Substitutions in a nanobody designed against a Pseudobutyrivibrio single-strand DNA-binding protein

The target is a single-strand DNA-binding protein from Pseudobutyrivibrio: MLNEFRFLGRLAGDPVIAEKYTRFPLAVKQDKRGDVEVETDFFNMTCFGNTKKVVDEYLSEGKGKLVLVSGGVRNNTYEKDGEKKYEISFIVDRIDFCEKA

The starting binder is a 121-residue nanobody (VHH): QVQLVESGGGLVQAGGSLRLSCAASGFTFSILQMTWYRQAPGKEREWVAAIQFYLGETHYADSVKGRFTISRDNAKNTVYLQMNSLKPEDTAVYYCNVRIVTETFDFERYWGQGTQVTVSA

Folding the sequences together gives this model.
Amino acid sequence: MLNEFRFLGRLAGDPVIAEKYTRFPLAVKQDKRGDVEVETDFFNMTCFGNTKKVVDEYLSEGKGKLVLVSGGVRNNTYEKDGEKKYEISFIVDRIDFCEKA
Amino acid sequence: QVQLVESGGGLVQAGGSLRLSCAASGFTFSILQMTWYRQAPGKEREWVAAIQFYLGETHYADSVKGRFTISRDNAKNTVYLQMNSLKPEDTAVYYCNVRIVTETFDFERYWGQGTQVTVSA
């Protein structure tokens, strides 16, 4: 079954690097009217394996960098304080760098 | 755990200036965006100005453009709203709102308690 996302956005902060995964917040601007608060969505991108290595090596101080990120979306279930919680995760399969070094 | 401390409100005559501050503190986090809102008695809360931290982009409501300036001091996790050429219509409680990402990867929003700004004719 098809399960894809594709975001063009900027890293809203430097990645947080753990042993098995790396996460970074991605700022994706909405194309909306300016009479409301700034319309930017922030999504937490999660990277494993090869994409983790790419982010760790090339984006460790990547705040503000423009990237095209694609991957799959997961619906995770976990417990917090004895209560079931649902989280949407964006798992990165590919990162394309959109700006020159 | 995150604390927001607003300050700088007060009484000022029309044409005067005030500088509001919103200082964020707590455990390690990255500030994504800080936004000032205001609410006058009997009115709905309205958006005033925002600053996005990843590029320093600033945005202003039409009613305050050219008069208000939002800025930040990264060393102190503090955002300022410089309010010049104040009008009686600017009288309101001013609230800061901060959007953060925590070290545990959660996106969170926090509101300050508000600071009163009163502009007399």
């Amino acid at each position: 079954m098809l399960n894809e996302f594709r975001f063009l956005g900027r890293l809203a902060g430097d990645p947080v690097i753990a042993e098995k995964y790396t996460r970074f917040p991605l700022a994706v601007k909405q194309d909306k009217r300016g009479d409301v608060e700034v319309e930017t969505d922030f999504f937490n991108m999660t990277c494993f394996g090869n994409t983790k290595k790419v982010v760790d090596e090339y984006l460790s101080e990547g705040k503000g960098k423009l990237v095209l990120v694609s991957g799959g979306v997961r619906n995770n279930t976990y417990e917090k304080d004895g209560e079931k919680k649902y989280e949407i995760s964006f798992i990165v399969d590919r990162i394309d760098f959109c700006e020159k070094a | 755990q995150v604390q927001l401390v607003e300050s700088g409100g007060g009484l000022v005559q029309a044409g005067g200036s005030l500088r509001l501050s919103c200082a964020a503190s707590g455990f390690t986090f990255s500030i994504l965006q800080m936004t000032w809102y205001r609410q006058a008695p009997g009115k709905e809360r309205e958006w005033v100005a925002a600053i996005q931290f990843y590029l320093g982009e600033t945005h202003y409501a039409d009613s305050v453009k050219g008069r208000f300036t939002i800025s930040r001091d990264n060393a102190k996790n503090t955002v300022y709203l410089q309010m010049n050429s104040l009008k009686p219509e600017d009288t309101a409680v001013y609230y800061c709102n901060v959007r953060i990402v925590t070290e545990t990867f959660d996106f969170e929003r926090y509101w300050g308690q508000g600071t009163q700004v009163t502009v007399s004719a």

The site spans target strands carrying Arg10, Arg23 to Ala27 and Thr40 to Asn44, together with nearby loops. The nanobody meets it with all three complementarity-determining regions (CDRs) and with framework residue Trp47. Numbering is sequential along each chain and follows no antibody scheme. All structures are computed, and all outcomes come from scoring the modelled interfaces rather than from experiment. Each trial is compared with the working design, the best sequence up to that point.

Trial 1 makes the substitution F105W in CDR3, where Phe105 lies against target Val16, Arg23 and Asn44 and forms a backbone hydrogen bond to Asn44. The variant comes out about level in the prediction and is not kept. Tryptophan retains these contacts and also reaches target Phe24 and Pro25, but the wider coverage brings no clear benefit.

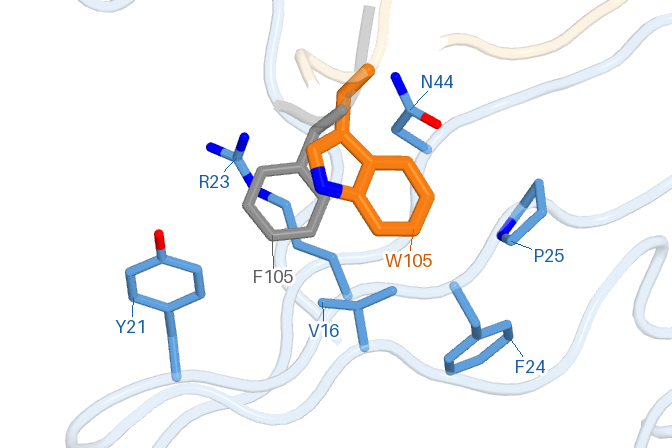
F105W, with the old side chain in gray, the new one in orange, and target Val16, Tyr21, Arg23, Phe24, Pro25 and Asn44 in blue. These views use one predicted model apiece and draw its polar contacts as dashes; some don't hold up in repeat predictions, and the text doesn't count them.

Trial 2 tests V101L in CDR3, where Val101 has no consistent contact with the target. The calculation favors the variant, which becomes the working design. Leu101 reaches target Pro25, and binder Tyr54 gains contact with target Phe42. The longer side chain probably closes a nonpolar gap beside the proline ring.

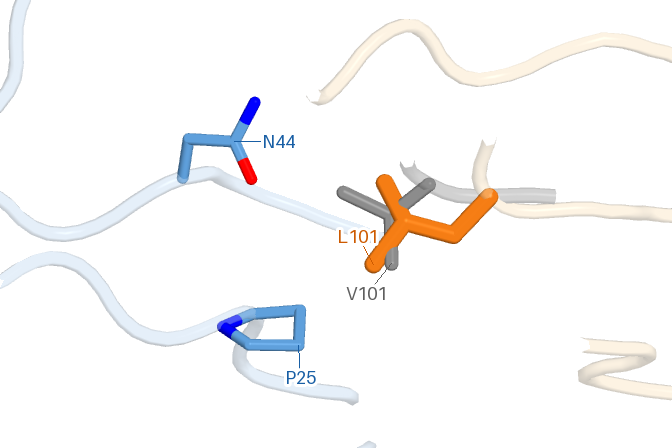
V101L beside target Pro25 and Asn44.

Trial 3 introduces F105Y. In the working design, Phe105 now touches target Phe24 and Pro25 as well as Val16, Arg23 and Asn44. The score is essentially unchanged, and phenylalanine stays. Tyrosine adds hydrogen bonds to the backbone of target Arg23 and Phe24 but loses Pro25, so the polar gain may only offset lost packing and the cost of removing water from the hydroxyl.

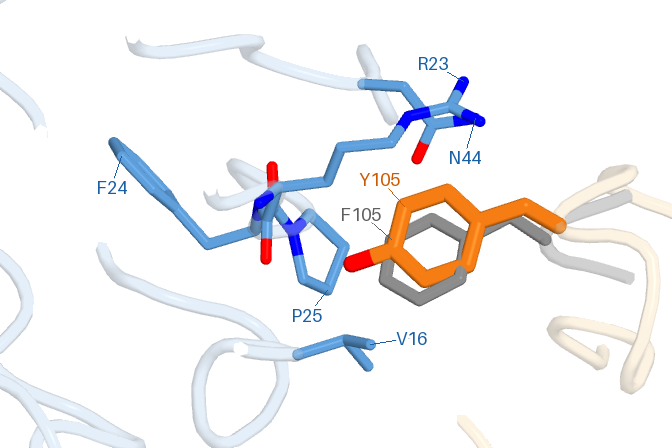
F105Y with target Val16, Arg23, Phe24, Pro25 and Asn44.

Trial 4 combines L32I in CDR1 with F105S. Leu32 rests on target Ala12 and Phe42, while Phe105 covers the patch around target Val16 and Pro25. The pair is strongly disfavored by the calculation and is discarded. No reliable pose is obtained. Serine plausibly leaves that patch uncovered, but the branching of isoleucine could also be responsible.

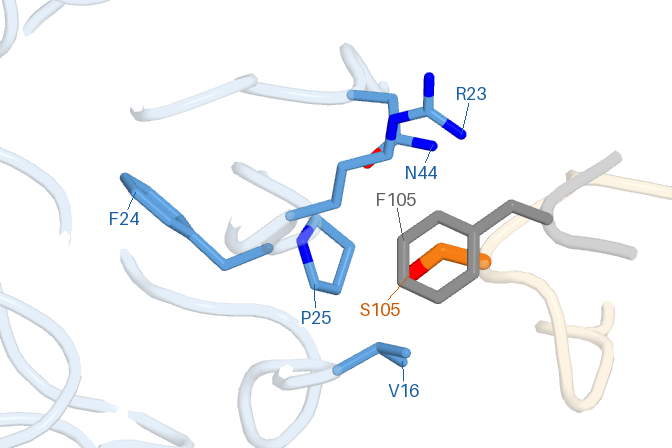
F105S with target Val16, Arg23, Phe24, Pro25 and Asn44.

Trial 5 pairs F107Y and R109N, both in CDR3. Phe107 contacts target Pro25, Phe42, Phe43 and Asn44, whereas Arg109 has no regular partner on the target. This variant is inferior by the score and is dropped. Tyr107 keeps Phe42 and hydrogen-bonds to Asn44 but leaves Pro25 and Phe43, and Asn109 finds no lasting contact. Lost packing is a likely cause, although the substitutions are not separated.

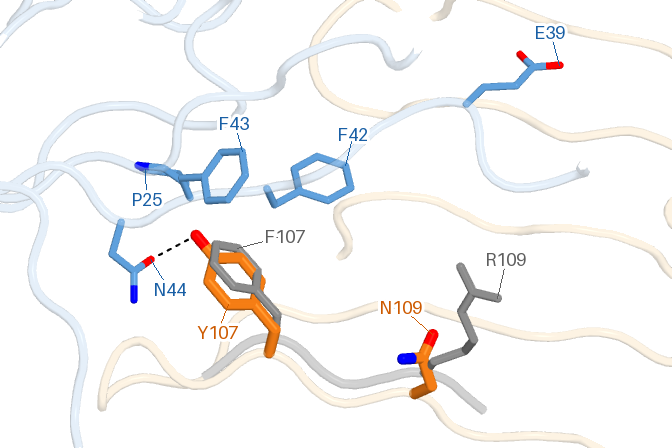
F107Y and R109N with target Pro25, Glu39, Phe42, Phe43 and Asn44.

Trial 6 makes L55G in CDR2 together with F107L. Leu55 lies along target Arg10, and Phe107 spans target Pro25 and Phe42 to Asn44. The variant comes out far behind in the prediction and is rejected. It cannot be placed on the target with confidence. Both substitutions remove nonpolar surface and glycine can loosen a loop, so either may contribute.

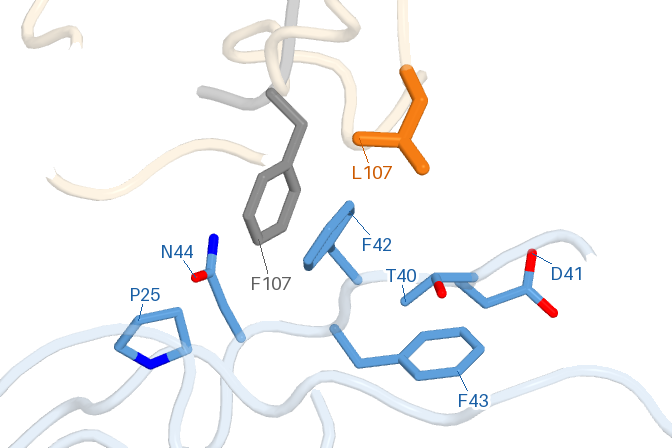
F107L, laid onto the earlier design's pose, with target Pro25 and Thr40 to Asn44.

Trial 7 tests L32W alone, replacing the leucine that touches target Ala12 and Phe42. The calculation strongly disfavors it, and Leu32 remains. No dependable arrangement of the complex emerges, possibly because the indole ring is too large for the space that leucine fills.

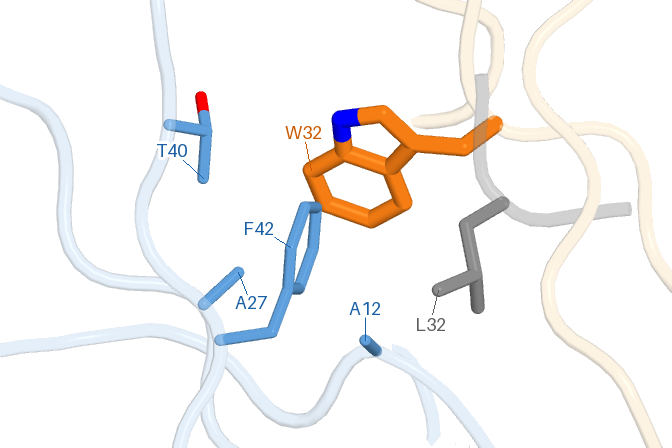
L32W with target Ala12, Ala27, Thr40 and Phe42.

Trial 8 joins Q33M in CDR1 with R109A. Gln33 only grazes target Thr40 and Phe42, and Arg109 makes no sustained contact. The variant is roughly equivalent by the score and is not adopted. Met33 touches the same residues just as lightly, Ala109 stays unengaged, and binder Tyr37 loses a hydrogen bond to target Glu37. Neither original side chain appears essential.

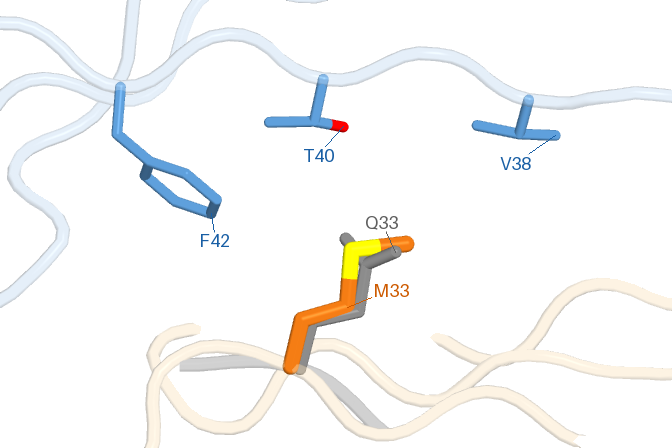
Q33M near target Val38, Thr40 and Phe42.

Trial 9 introduces F105I, removing the ring that contacts target Val16, Arg23 to Pro25 and Asn44. The calculation shows no real preference, so Phe105 is retained. Isoleucine preserves these contacts and the backbone hydrogen bond, although binder Tyr54 loses target Lys63. An aromatic ring seems dispensable here if the patch remains covered.

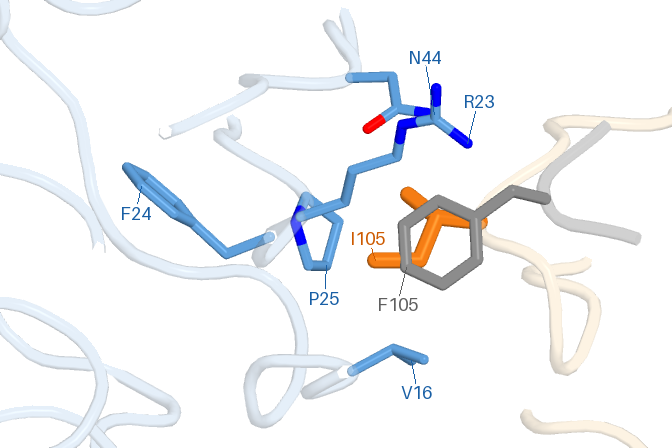
F105I with target Val16, Arg23, Phe24, Pro25 and Asn44.

Trial 10 combines Q33L with Y54H. Gln33 brushes target Thr40 and Phe42, while Tyr54 in CDR2 sits against target Ala12, Ala27, Phe42 and Lys63. The result is far inferior by the score and is set aside. Leu33 settles against Phe42, but His54 keeps only Ala12 and Lys63. The smaller, more polar ring may fill this site poorly, though an effect of Leu33 cannot be excluded.

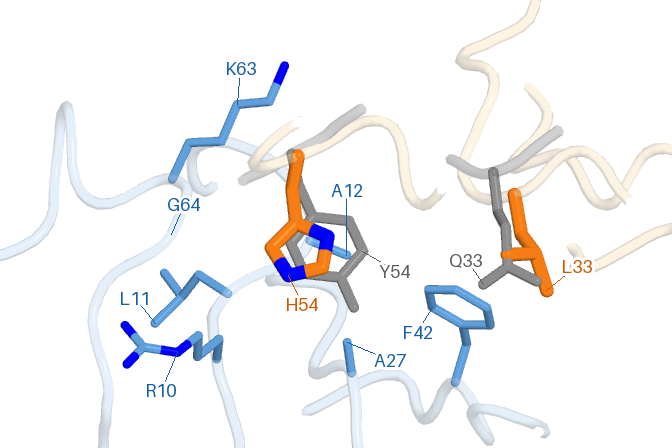
Y54H and Q33L with target residues including Arg10, Ala12, Ala27, Phe42 and Lys63.

Trial 11 makes F105L, again replacing the phenylalanine on target Val16, Arg23 to Pro25 and Asn44. Leucine comes out behind in the prediction and is not kept. It holds Val16, Arg23 and the backbone hydrogen bond but no longer packs against Phe24, Pro25 or Asn44. Since its isomer isoleucine is tolerated, shape probably matters more than hydrophobicity alone.

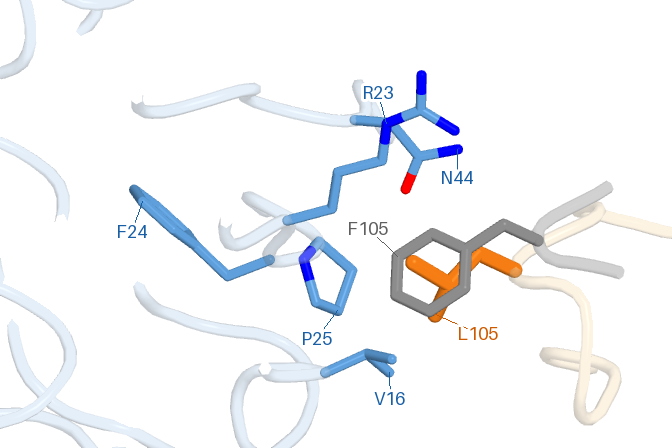
F105L with target Val16, Arg23, Phe24, Pro25 and Asn44.

Trial 12 repeats F105W, now with Leu101 present and Phe105 touching target Val16, Arg23 to Pro25 and Asn44. The variant is superior by the score and becomes the working design. Trp105 has the same partners and backbone hydrogen bond, so the contacts do not explain the gain. The contrast with trial 1 may mean that Leu101, which shares target Pro25, helps seat the larger ring.

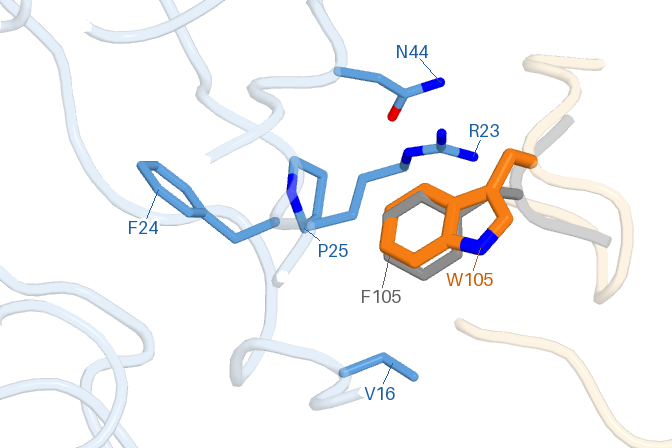
F105W with target Val16, Arg23, Phe24, Pro25 and Asn44.

Trial 13 tests F107L on its own, at the ring that meets target Pro25, Phe42, Phe43 and Asn44. It is heavily disfavored by the calculation, and Phe107 stays. Leucine loses Pro25 and Phe43, although binder Leu55 gains target Gly64. A broad, flat ring seems necessary to span this surface, and this substitution alone could account for the outcome of trial 6.

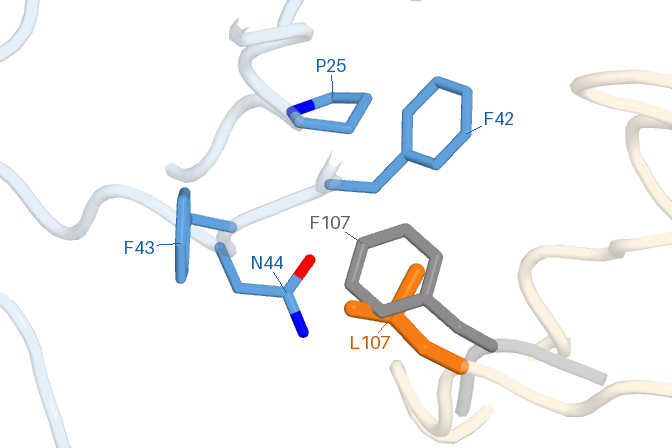
F107L with target Pro25, Phe42, Phe43 and Asn44.

Trial 14 introduces F107T at the same contact with target Pro25 and Phe42 to Asn44. The prediction puts it far behind, leaving the working design unchanged. No trustworthy pose is found, and threonine is probably too small and polar to replace the ring.

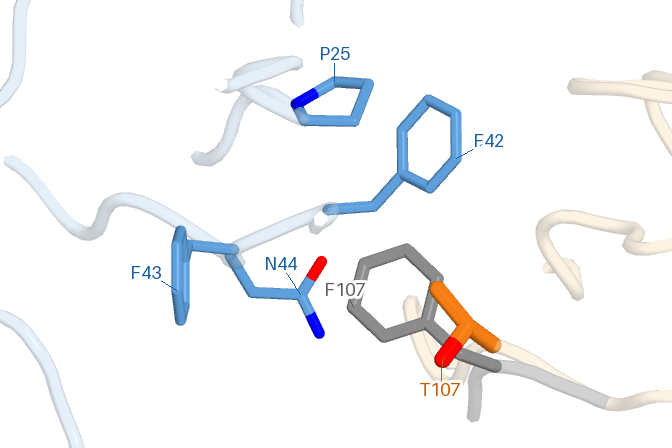
F107T with target Pro25, Phe42, Phe43 and Asn44.

Trial 15 makes Y54L, replacing the tyrosine on target Ala12, Ala27, Phe42 and Lys63. By the score the variant is greatly inferior, and it is rejected. Leu54 exchanges Ala27 and Phe42 for target Arg10 and Gly64, suggesting that it cannot reach as far into the site. Elsewhere, binder Asp62 gains packing and a backbone hydrogen bond with target Asp35, while binder Lys65 approaches target Lys32, a potentially repulsive pairing.

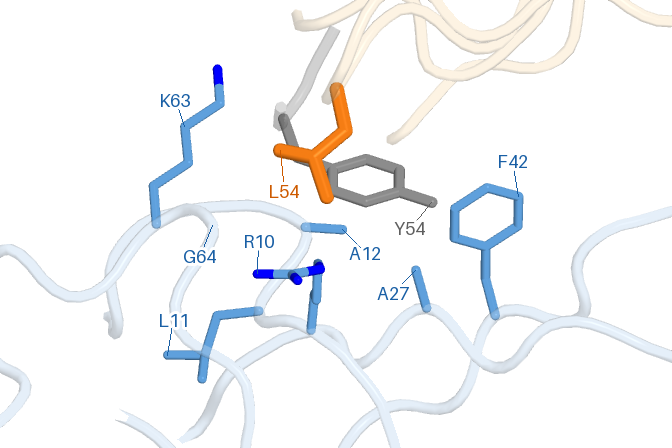
Y54L with target residues including Arg10, Ala12, Ala27, Phe42, Lys63 and Gly64.

Trial 16 tests Y54E, removing the same ring from target Ala12, Ala27, Phe42 and Lys63. The calculation disfavors it, and Tyr54 remains. Glu54 keeps only Lys63, with which it forms a salt bridge, and binder Arg109 forms another with target Glu39. Binder Leu55 loses target Arg10, and binder Phe107 loses target Pro25. The charge pairs may partly compensate for lost packing, which would explain a smaller penalty than with leucine.

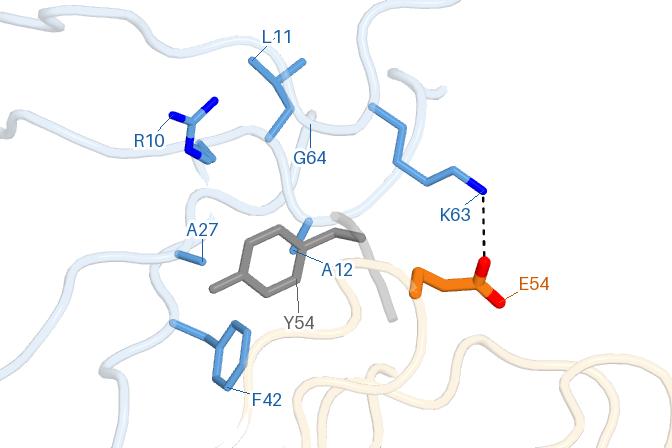
Y54E with target residues including Arg10, Ala12, Ala27, Phe42 and Lys63.

Trial 17 pairs Q33E with Q52L. Gln33 lightly touches target Thr40 and Phe42, and Gln52 in CDR2 hydrogen-bonds to Thr40. The pair comes out ahead in the prediction, and both enter the working design. Glu33 now hydrogen-bonds to Thr40 and lies against it and Phe42, Leu52 just grazes target Val38, and binder Leu55 gains target Gly64. Moving the hydrogen bond to position 33 may allow closer packing, but neither substitution can be credited alone.

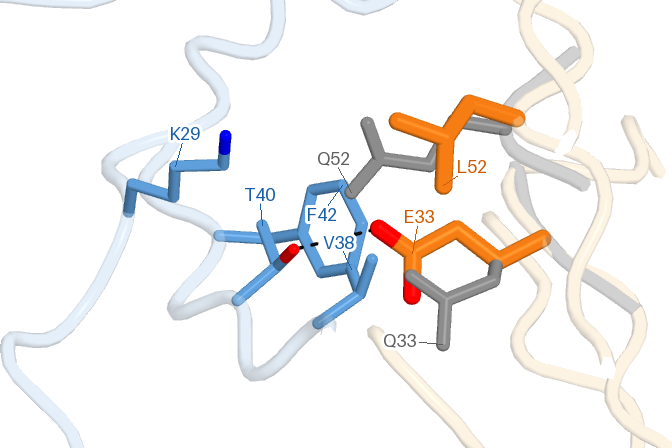
Q33E and Q52L with target Lys29, Val38, Thr40 and Phe42.

Trial 18 introduces F107H, where Phe107 still covers target Pro25, Phe42, Phe43 and Asn44. Histidine is inferior by the score and is not adopted. It keeps Phe42 and hydrogen-bonds to Asn44 but gives up Pro25 and Phe43. Binder Leu52 and Tyr54 gain target Thr40 and Arg10, respectively, while binder Glu33 loses its hydrogen bond to Thr40 and binder Trp47 loses target Val36. As with tyrosine, a polar bond apparently fails to repay the lost packing.

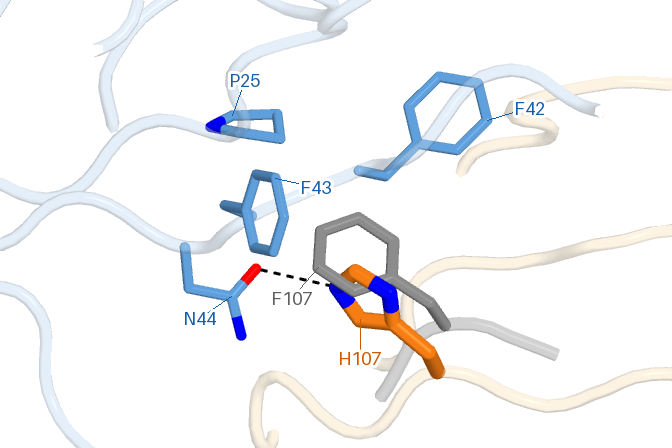
F107H with target Pro25, Phe42, Phe43 and Asn44.

The best design overall comes from trial 17 and carries Q33E, Q52L, V101L and F105W. It is far superior to the start by the score, and its interface is predicted with confidence.

Its sequence is: QVQLVESGGGLVQAGGSLRLSCAASGFTFSILEMTWYRQAPGKEREWVAAILFYLGETHYADSVKGRFTISRDNAKNTVYLQMNSLKPEDTAVYYCNVRILTETWDFERYWGQGTQVTVSA

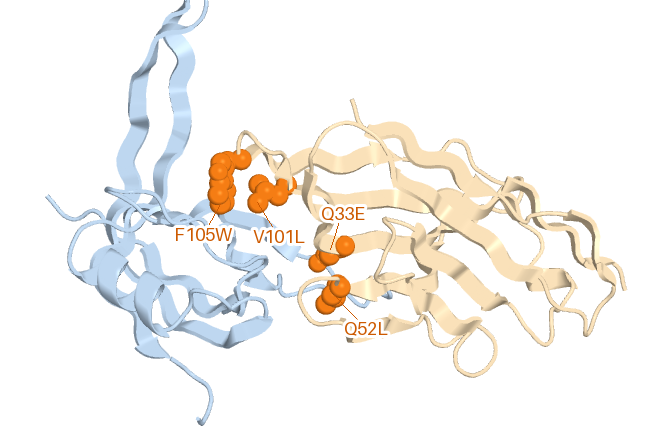
The whole final complex, with the target in pale blue, the binder in pale orange and the side chains that differ from the start as orange spheres.

Against this target, the predictions favor closely fitted nonpolar side chains around target Pro25 and Phe42. Binder position 107 does best with phenylalanine, the only residue tried there that is seen to reach target Pro25 and Phe43. Position 54 prefers tyrosine, which extends to target Ala27 and Phe42, and position 32 is best left as leucine. Position 105 needs to cover the patch around target Val16 and Phe24: phenylalanine, tyrosine and isoleucine are comparable, and tryptophan leads once leucine occupies position 101.

The favored polar contacts accompany this packing. Binder Glu33, introduced with Leu52, hydrogen-bonds to target Thr40, binder Arg99 to the Thr40 backbone, and the backbone of binder Trp105 to target Asn44. Binder Trp47 and His59 meet the target loop from Val36 to Val38 and binder Leu55 meets target Arg10 and Gly64, though none is tested alone. The predictions argue against smaller or more polar residues at binder positions 54 and 107, tryptophan at 32, leucine at 105, and hydrogen bonds or salt bridges gained at the expense of packing.